Residue replacements in a nanobody modelled against a PqqD family chaperone

The target was a lasso peptide biosynthesis PqqD family chaperone from Chloroflexota: MITLKSSVVYNSQHVVATEVDQDVVILNSQSGKYFGLDEVGARVWELVQTPQRVEDIVETIYNEYDVDKQQCQEDLTLLLEQLQESGLVQVL

The starting binder was a nanobody (VHH): EVQLVESGGGLVQAGESLRLSCAASGSSGSYPTMGWYRQPPGKQREGVAAIMALGFKDYAESVKGRFAISKANAKNTVYLQMNSLRPEDTAVYYCKVEDSDDEYWGQGTQVTVSS

Computed backbone of the complex, before any changes:
């Protein structure tokens, strides 16, 4: 379970990512599945290229986008859980 | 009562395109996960594409680079752009939406790709 105090980073051993236009296309080489991120999600992907505490990700996105902070926190937590379930990020 | 209205299916030739749409009505809420599944003849239903939190998208390997999922922000409508269609894409396509407690399925729309 991911919380605001969790630290996350992308799975460098199993993940290959590339930018196409403004989108990020991601392959999990272990599962063979591929994924897409754009806009806010692509920015989150940039942030997790190095270890990040979830609350710091929330603050960064909140400061960069015109969004409600509570909604941002809920959306980002759910996104990170989905990325973890897809094998794209890990919790440290 | 949530109702899913699918459209855009049909008969096409290999290499052509179709665009499926699915609108969720009868609900005041949003659906954090929306997606498409398909059931080929004589096979089990399989996932095709999903759009999730903050536009995070997941695709089956078999449709890589050919299909694109998207949604219309305020309308609870999800789309599947299907390009470079192949006979093996022939299936009944089902829309699915999820909220925190429940999932909802459409009735399905037939896509038939002739060679």
């Amino acid at each position: 379970m991911i919380t605001l105090k969790s630290s996350v980073v992308y799975n460098s051993q199993h993940v290959v990512a590339t930018e196409v236009d403004q989108d990020v296309v991601i392959l999990n080489s272990q599962s063979g599945k591929y994924f897409g991120l754009d806009e806010v999600g692509a920015r989150v992907w940039e942030l997790v290229q190095t270890p990040q505490r979830v609350e710091d990700i929330v603050e960064t996105i909140y400061n960069e986008y015109d969004v409600d902070k509570q909604q941002c926190q809920e959306d980002l937590t759910l996104l990170l859980e989905q990325l973890q379930e897809s094998g794209l990020v890990q919790v440290l | 009562e949530v109702q899913l209205v699918e459209s855009g299916g049909g008969l096409v030739q290999a290499g052509e395109s179709l665009r499926l749409s699915c609108a969720a009505s009868g609900s005041s809420g949003s659906y954090p996960t929306m997606g498409w599944y398909r059931q080929p003849p004589g096979k089990q239903r399989e996932g095709v594409a999903a759009i999730m939190a903050l536009g995070f998208k997941d695709y089956a390997e078999s449709v890589k680079g050919r299909f694109a999922i998207s949604k219309a922000n305020a309308k609870n409508t999800v789309y599947l752009q299907m390009n470079s269609l192949r006979p093996e894409d022939t299936a009944v396509y089902y829309c699915k939406v999820e909220d925190s407690d429940d999932e909802y399925w459409g009735q399905g729309t037939q896509v038939t790709v002739s060679s």

The site combined a largely hydrophobic helical face (target D75, L76, L78, L79, Q82 and L83) with a strand running from target K33 to L37. The binder's CDR2 loop covered both, with A53 and L54 against the helix, F56 between helix and strand, and K57 and Y59 hydrogen-bonded to the strand through their backbones. Numbering is sequential along each chain and follows no antibody scheme. All structures and binding changes came from a model's predictions, and none was measured. Each design was built on and compared with the best so far, termed the baseline.

1. The CDR2 replacements A53D/G55L greatly reduced predicted binding. Binder A53 had rested against target L78 and L79, while G55 had grazed target G36 and D38. The variant could not be placed reliably. A carboxylate near the leucines and target D75 may have been costly, as may bulk in place of glycine.

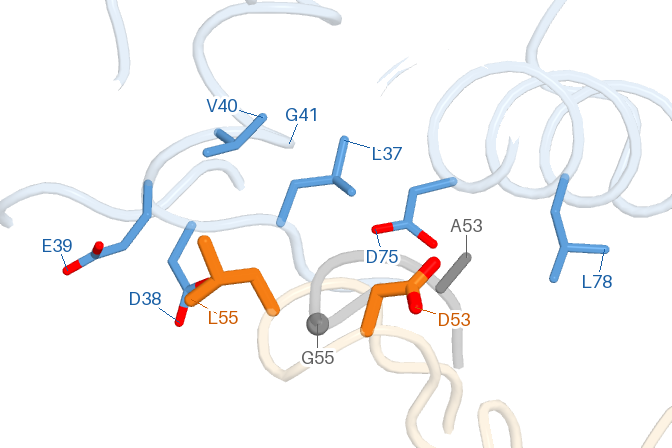
A53D/G55L laid onto the earlier pose near target D38, D75 and L78, with old side chains gray, new ones orange and target residues blue. These views use one predicted model apiece and draw its polar contacts as dashes; a bond that most other predictions lack is treated as absent in the text.

2. A53W/L54Y was computed to be strongly unfavorable. The original pair had covered target D75, L76, L78 and L79, and no dependable complex emerged with the aromatic residues. Crowding against the helix was plausible, although this design could not show which ring was responsible.

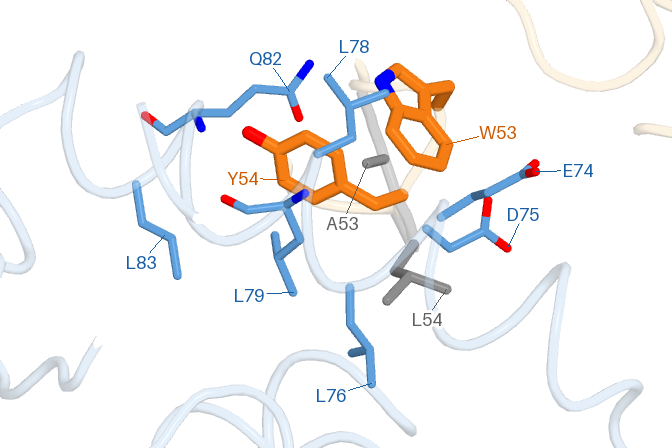
A53W/L54Y superimposed on the earlier pose, beside target D75, L76, L78 and L79.

3. With D58E/Y59F, further along CDR2, predicted binding was greatly improved. Binder E58 kept the salt bridge to target K33 and the contact with F35, and now also packed against K33. Binder F59 retained the backbone hydrogen bond to target Y34. Glutamate's extra methylene may have fitted the lysine better, but removal of the tyrosine hydroxyl could also have contributed. Both replacements entered the baseline.

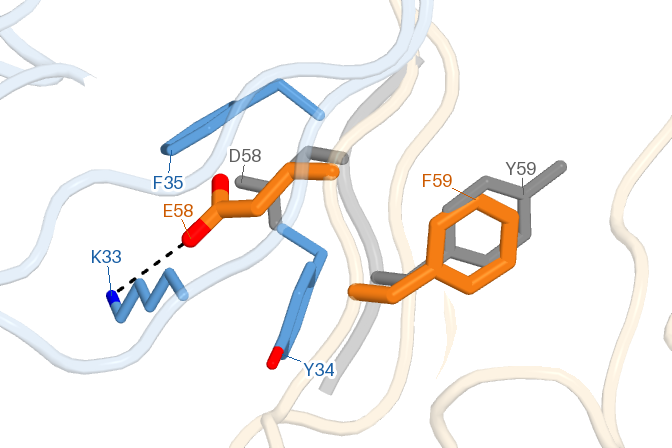
D58E/Y59F with target K33, Y34 and F35.

4. M52S/E58F sharply reduced predicted binding, and the binder's position became uncertain. Serine shortened the CDR2 side chain that had lain against target Q82, while phenylalanine removed the charge paired with target K33. Either loss could have explained the result.

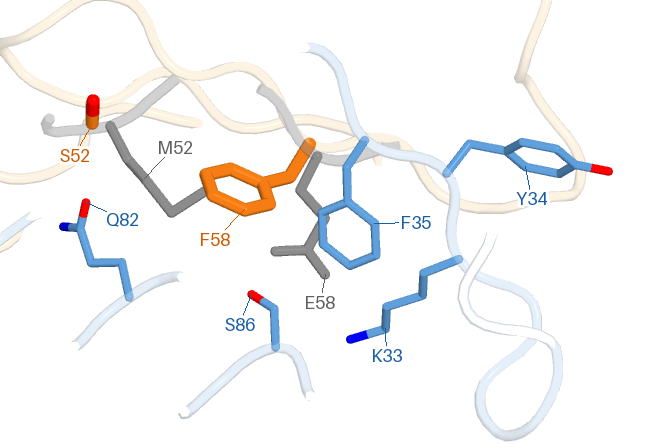
M52S/E58F overlaid on the earlier pose, with target K33, F35 and Q82.

5. L54V left predicted binding essentially unchanged. Like leucine, valine touched target D75 and L79. It also reached target V40, and binder F56 gained a contact with target S86. A smaller hydrophobic residue thus appeared acceptable without offering an advantage, and the baseline kept L54.

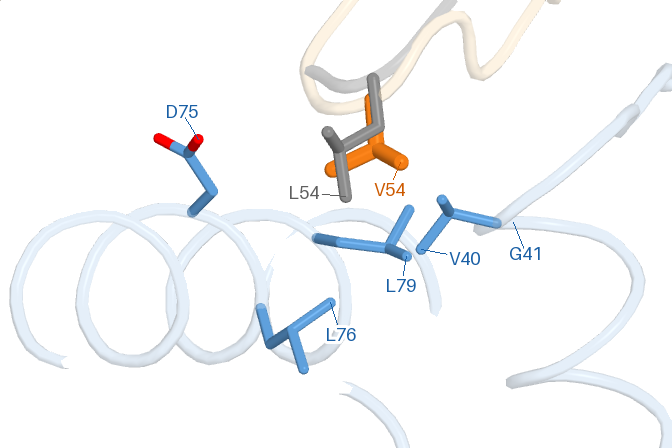
L54V among target V40, D75 and L79.

6. T33S/M52I, spanning CDR1 and CDR2, was computed to be highly unfavorable. Binder T33 had only brushed target Q82, whereas M52 had packed against it. No convincing pose was obtained. Branched isoleucine may have been a poor substitute for flexible methionine, though an effect of T33S could not be excluded.

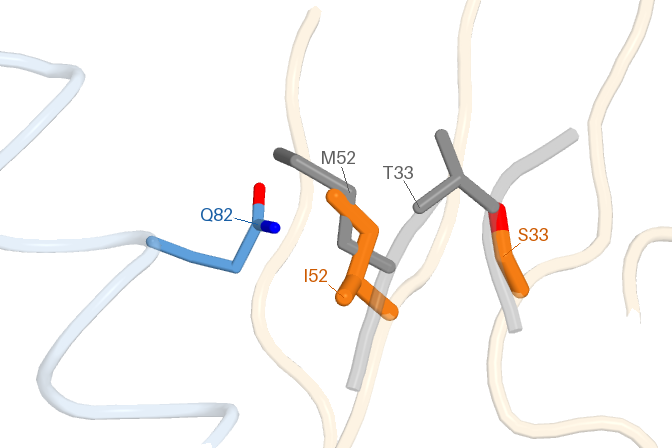
T33S/M52I beside target Q82.

7. Predicted binding was much reduced by G55L/K57W. Binder G55 had lain at the edge of target G36, and K57 had formed a backbone hydrogen bond with that glycine and a salt bridge with target D38. The complex was no longer well defined, possibly because of added bulk beside the strand or loss of the positive charge.

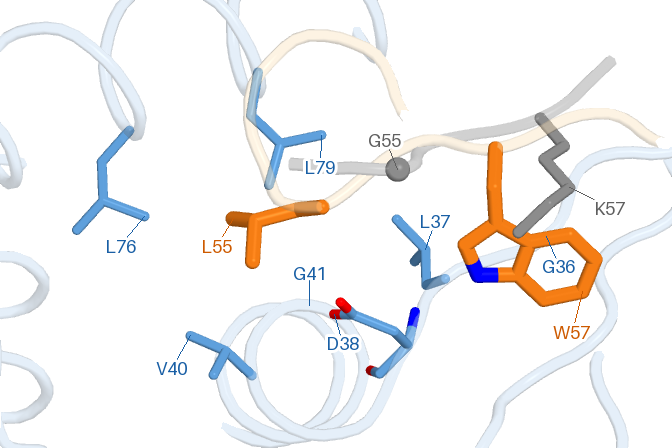
G55L/K57W near target G36, L37 and D38.

8. M52Q/K57N was computed to be very unfavorable. Neutral amides replaced both the methionine against target Q82 and the lysine paired with target D38, and no trustworthy arrangement resulted. Poorer packing and lost electrostatic attraction were both possible causes.

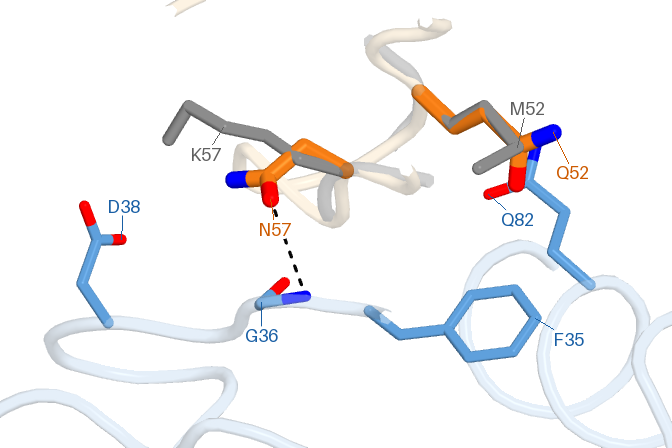
M52Q/K57N with target G36, D38 and Q82.

9. P32H/A53T improved predicted binding. In CDR1, H32 lay against target L78, as proline had. Binder T53 preserved alanine's contacts with target L78 and L79 and its backbone hydrogen bond to Q82, while adding packing against D75 and a further hydrogen bond to Q82. Threonine's methyl and hydroxyl groups seemed suited to this partly polar surface, although its effect was not isolated. Both replacements were carried forward.

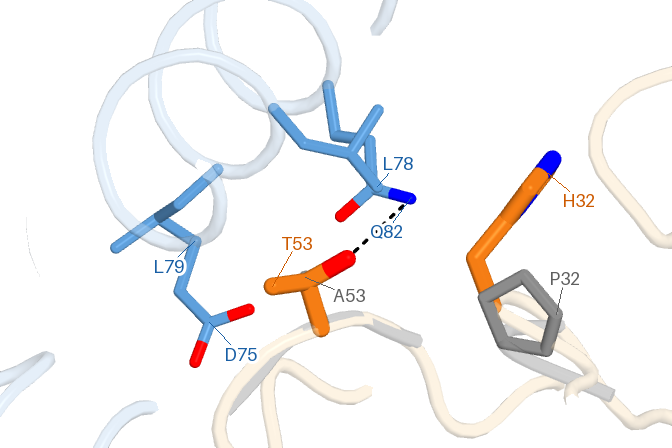
P32H/A53T against target D75, L78, L79 and Q82.

10. L54Y was computed to be roughly neutral. Tyrosine added target V40 and L76 to the existing contacts with D75 and L79. However, binder T53 lost its packing against target L78, and binder K57 its salt bridge to target D38, so gains and losses may have cancelled. This tolerance suggested that A53W, alone or in combination, had been the difficulty in design 2. The baseline retained leucine.

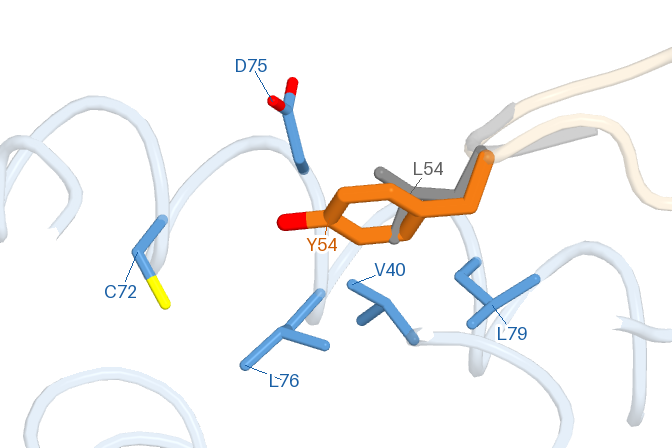
L54Y among target V40, D75, L76 and L79.

11. After F56H/F59V, predicted binding was greatly reduced. Binder F56 had occupied a pocket lined by target F35, L37, L79, Q82, L83 and L88, whereas F59 had bonded to target Y34 through its backbone. The variant had no reliable pose. Placing polar histidine in the mostly hydrophobic pocket seemed the likelier cause.

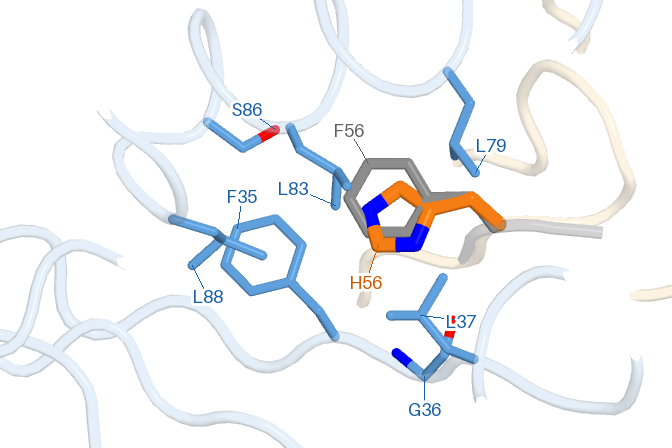
F56H laid onto the earlier pose, amid target F35, L37, L79, L83 and L88.

12. T53K/F56R was computed to be strongly unfavorable. It removed both the threonine hydroxyl near target Q82 and the ring that had filled the pocket, leaving the binding mode unresolved. Long, charged side chains were probably difficult to bury among the target's leucines.

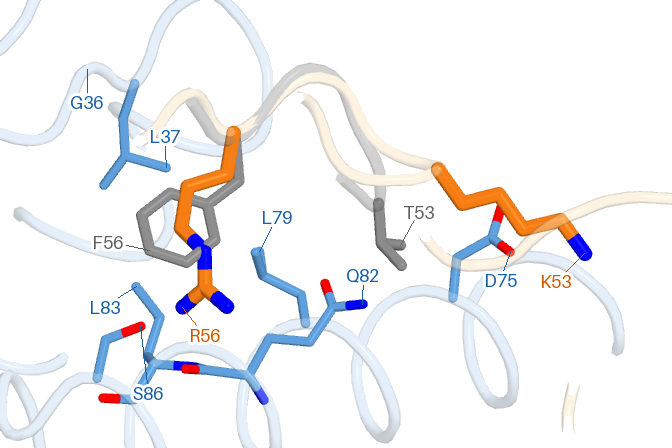
T53K/F56R superimposed on the earlier pose, near target L37, D75, L79 and Q82.

13. G55I/F56N severely reduced predicted binding. A branched residue replaced the glycine beside target G36, a small amide replaced the pocket's phenylalanine, and no credible complex was found. Asparagine would be expected to fill the pocket poorly, while isoleucine may have strained the loop.

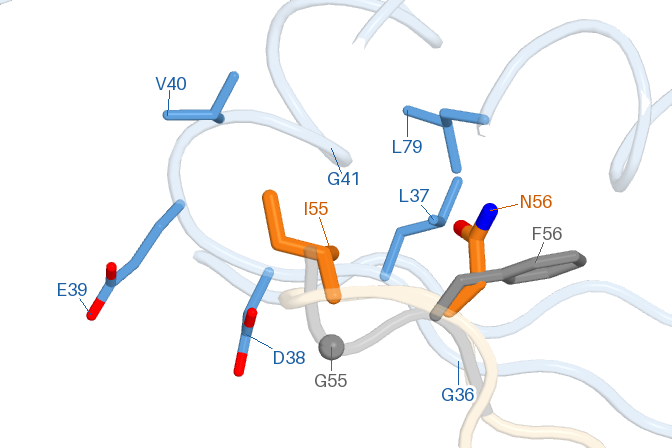
G55I/F56N overlaid on the earlier pose, with target G36, L37, D38 and L79.

14. T53S alone reduced predicted binding. Serine kept the contacts with target L78 and L79 and the backbone hydrogen bond to Q82. It lost the additional bond to Q82, and exchanged packing against target D75 for a hydrogen bond to that residue's backbone. Threonine's methyl group may therefore have both filled space and oriented the hydroxyl.

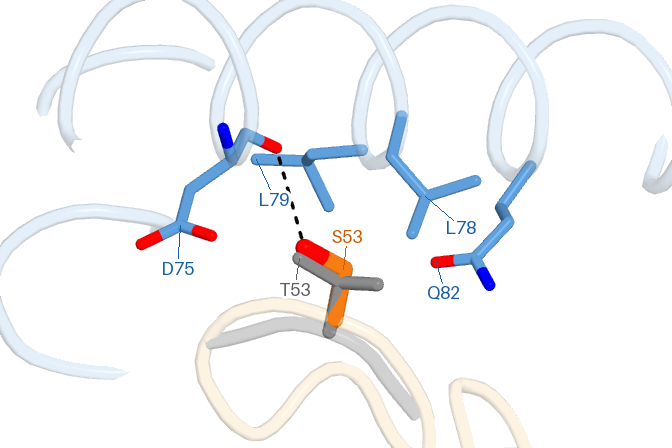
T53S beside target D75, L78, L79 and Q82.

15. L54I/F56I was computed to be highly unfavorable. Binder L54 had touched target D75 and L79, next to the F56 pocket, and the variant could not be positioned with confidence. Hydrophobicity alone was apparently insufficient. Because position 54 had accepted valine and tyrosine, loss of the ring at 56 was the more probable explanation.

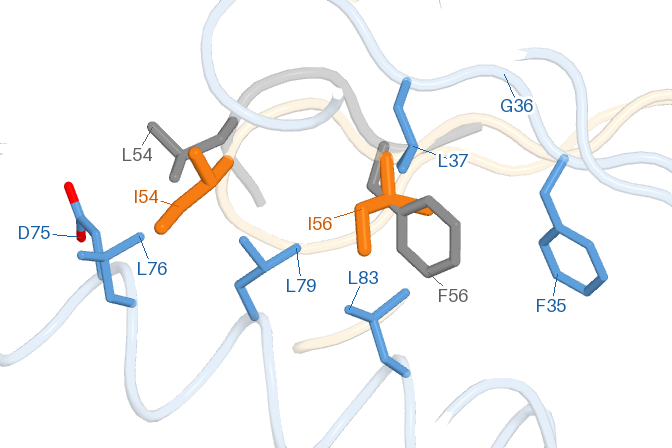
L54I/F56I with target F35, L37, D75, L79 and L83.

16. With T53S/F59V, predicted binding was reduced. Binder S53 again bonded to the backbone of target D75 and lost the additional bond to Q82, while V59 preserved the backbone bond to target Y34. Elsewhere, binder L54 gained contact with target L76, and E58 ceased packing against target K33. The decline resembled that of T53S alone, suggesting that valine cost little and that F56H had dominated design 11.

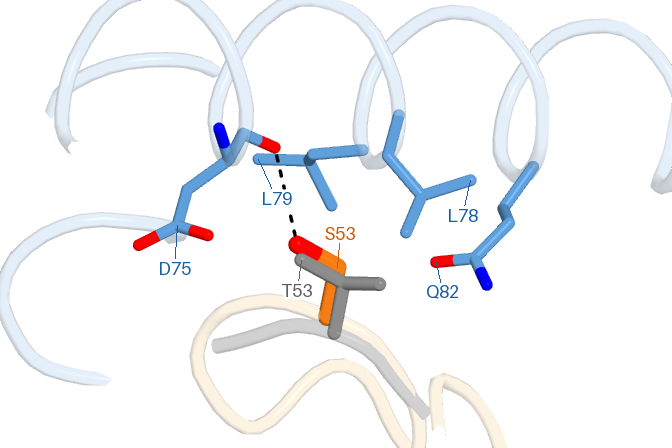
T53S near target D75, L78, L79 and Q82.

17. G55N was computed to be favorable and joined the baseline. Glycine had only grazed target G36, and asparagine made similarly marginal contact with G36 and D38, while binder K57 lost its salt bridge to target D38. These contacts did not explain the gain. Asparagine can adopt backbone conformations otherwise typical of glycine, so it may have suited the loop's turn.

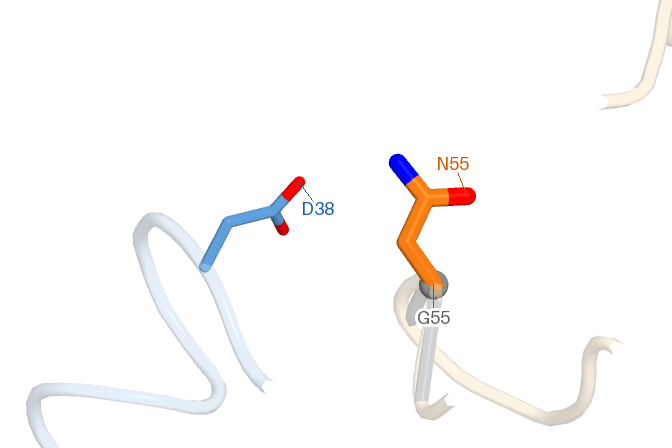
G55N beside target D38.

18. T53G greatly reduced predicted binding. Threonine's packing against target D75, L78 and L79 and its hydrogen bonds to Q82 gave way to faint contact with L79 and Q82. Even the backbone bond disappeared, suggesting that a side chain here helped to seat the loop on the helix.

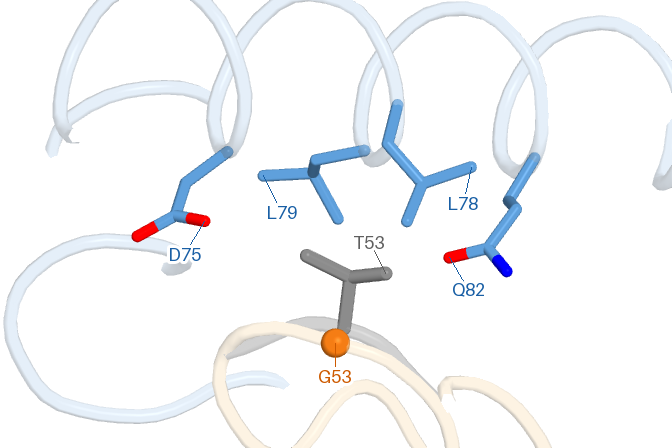
T53G with target D75, L78, L79 and Q82.

Design 17 was the best overall, carrying P32H/A53T/G55N/D58E/Y59F, with a confidently modelled interface and predicted binding greatly improved over the start: EVQLVESGGGLVQAGESLRLSCAASGSSGSYHTMGWYRQPPGKQREGVAAIMTLNFKEFAESVKGRFAISKANAKNTVYLQMNSLRPEDTAVYYCKVEDSDDEYWGQGTQVTVSS

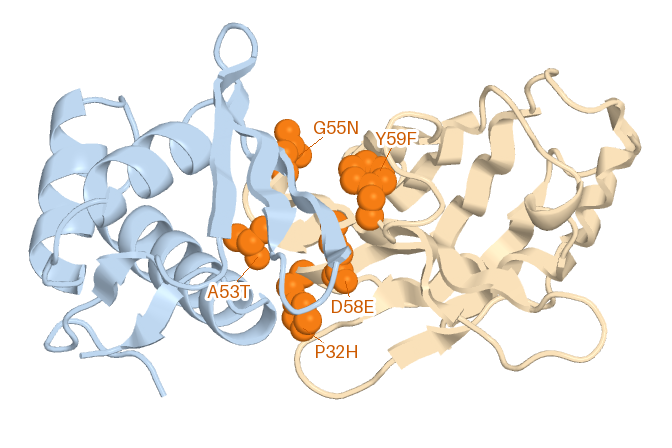
The final complex, with the target pale blue, the binder pale orange and side chains that differ from the start as orange spheres.

The predictions favored an interface carried by CDR2, flanked by binder H32 on target L78 and framework E61 and K64 on target Y34. At its center they favored phenylalanine at binder position 56, filling the hydrophobic pocket, and threonine at 53, combining compact packing with hydrogen bonds to target Q82. Position 54 accepted leucine, valine or tyrosine, and 55 favored asparagine over glycine. Along the strand, the preferred arrangement had backbone hydrogen bonds from binder 57 and 59, with glutamate at 58, introduced alongside F59, facing target K33. The salt bridge to target D38 appeared dispensable.

The predictions argued directly against serine or glycine at binder position 53. Less certainly, since these replacements came in pairs, they disfavored bulky or charged residues at 53, large aliphatic residues at 55, loss of the acid at 58, and replacement of M52, F56 or K57.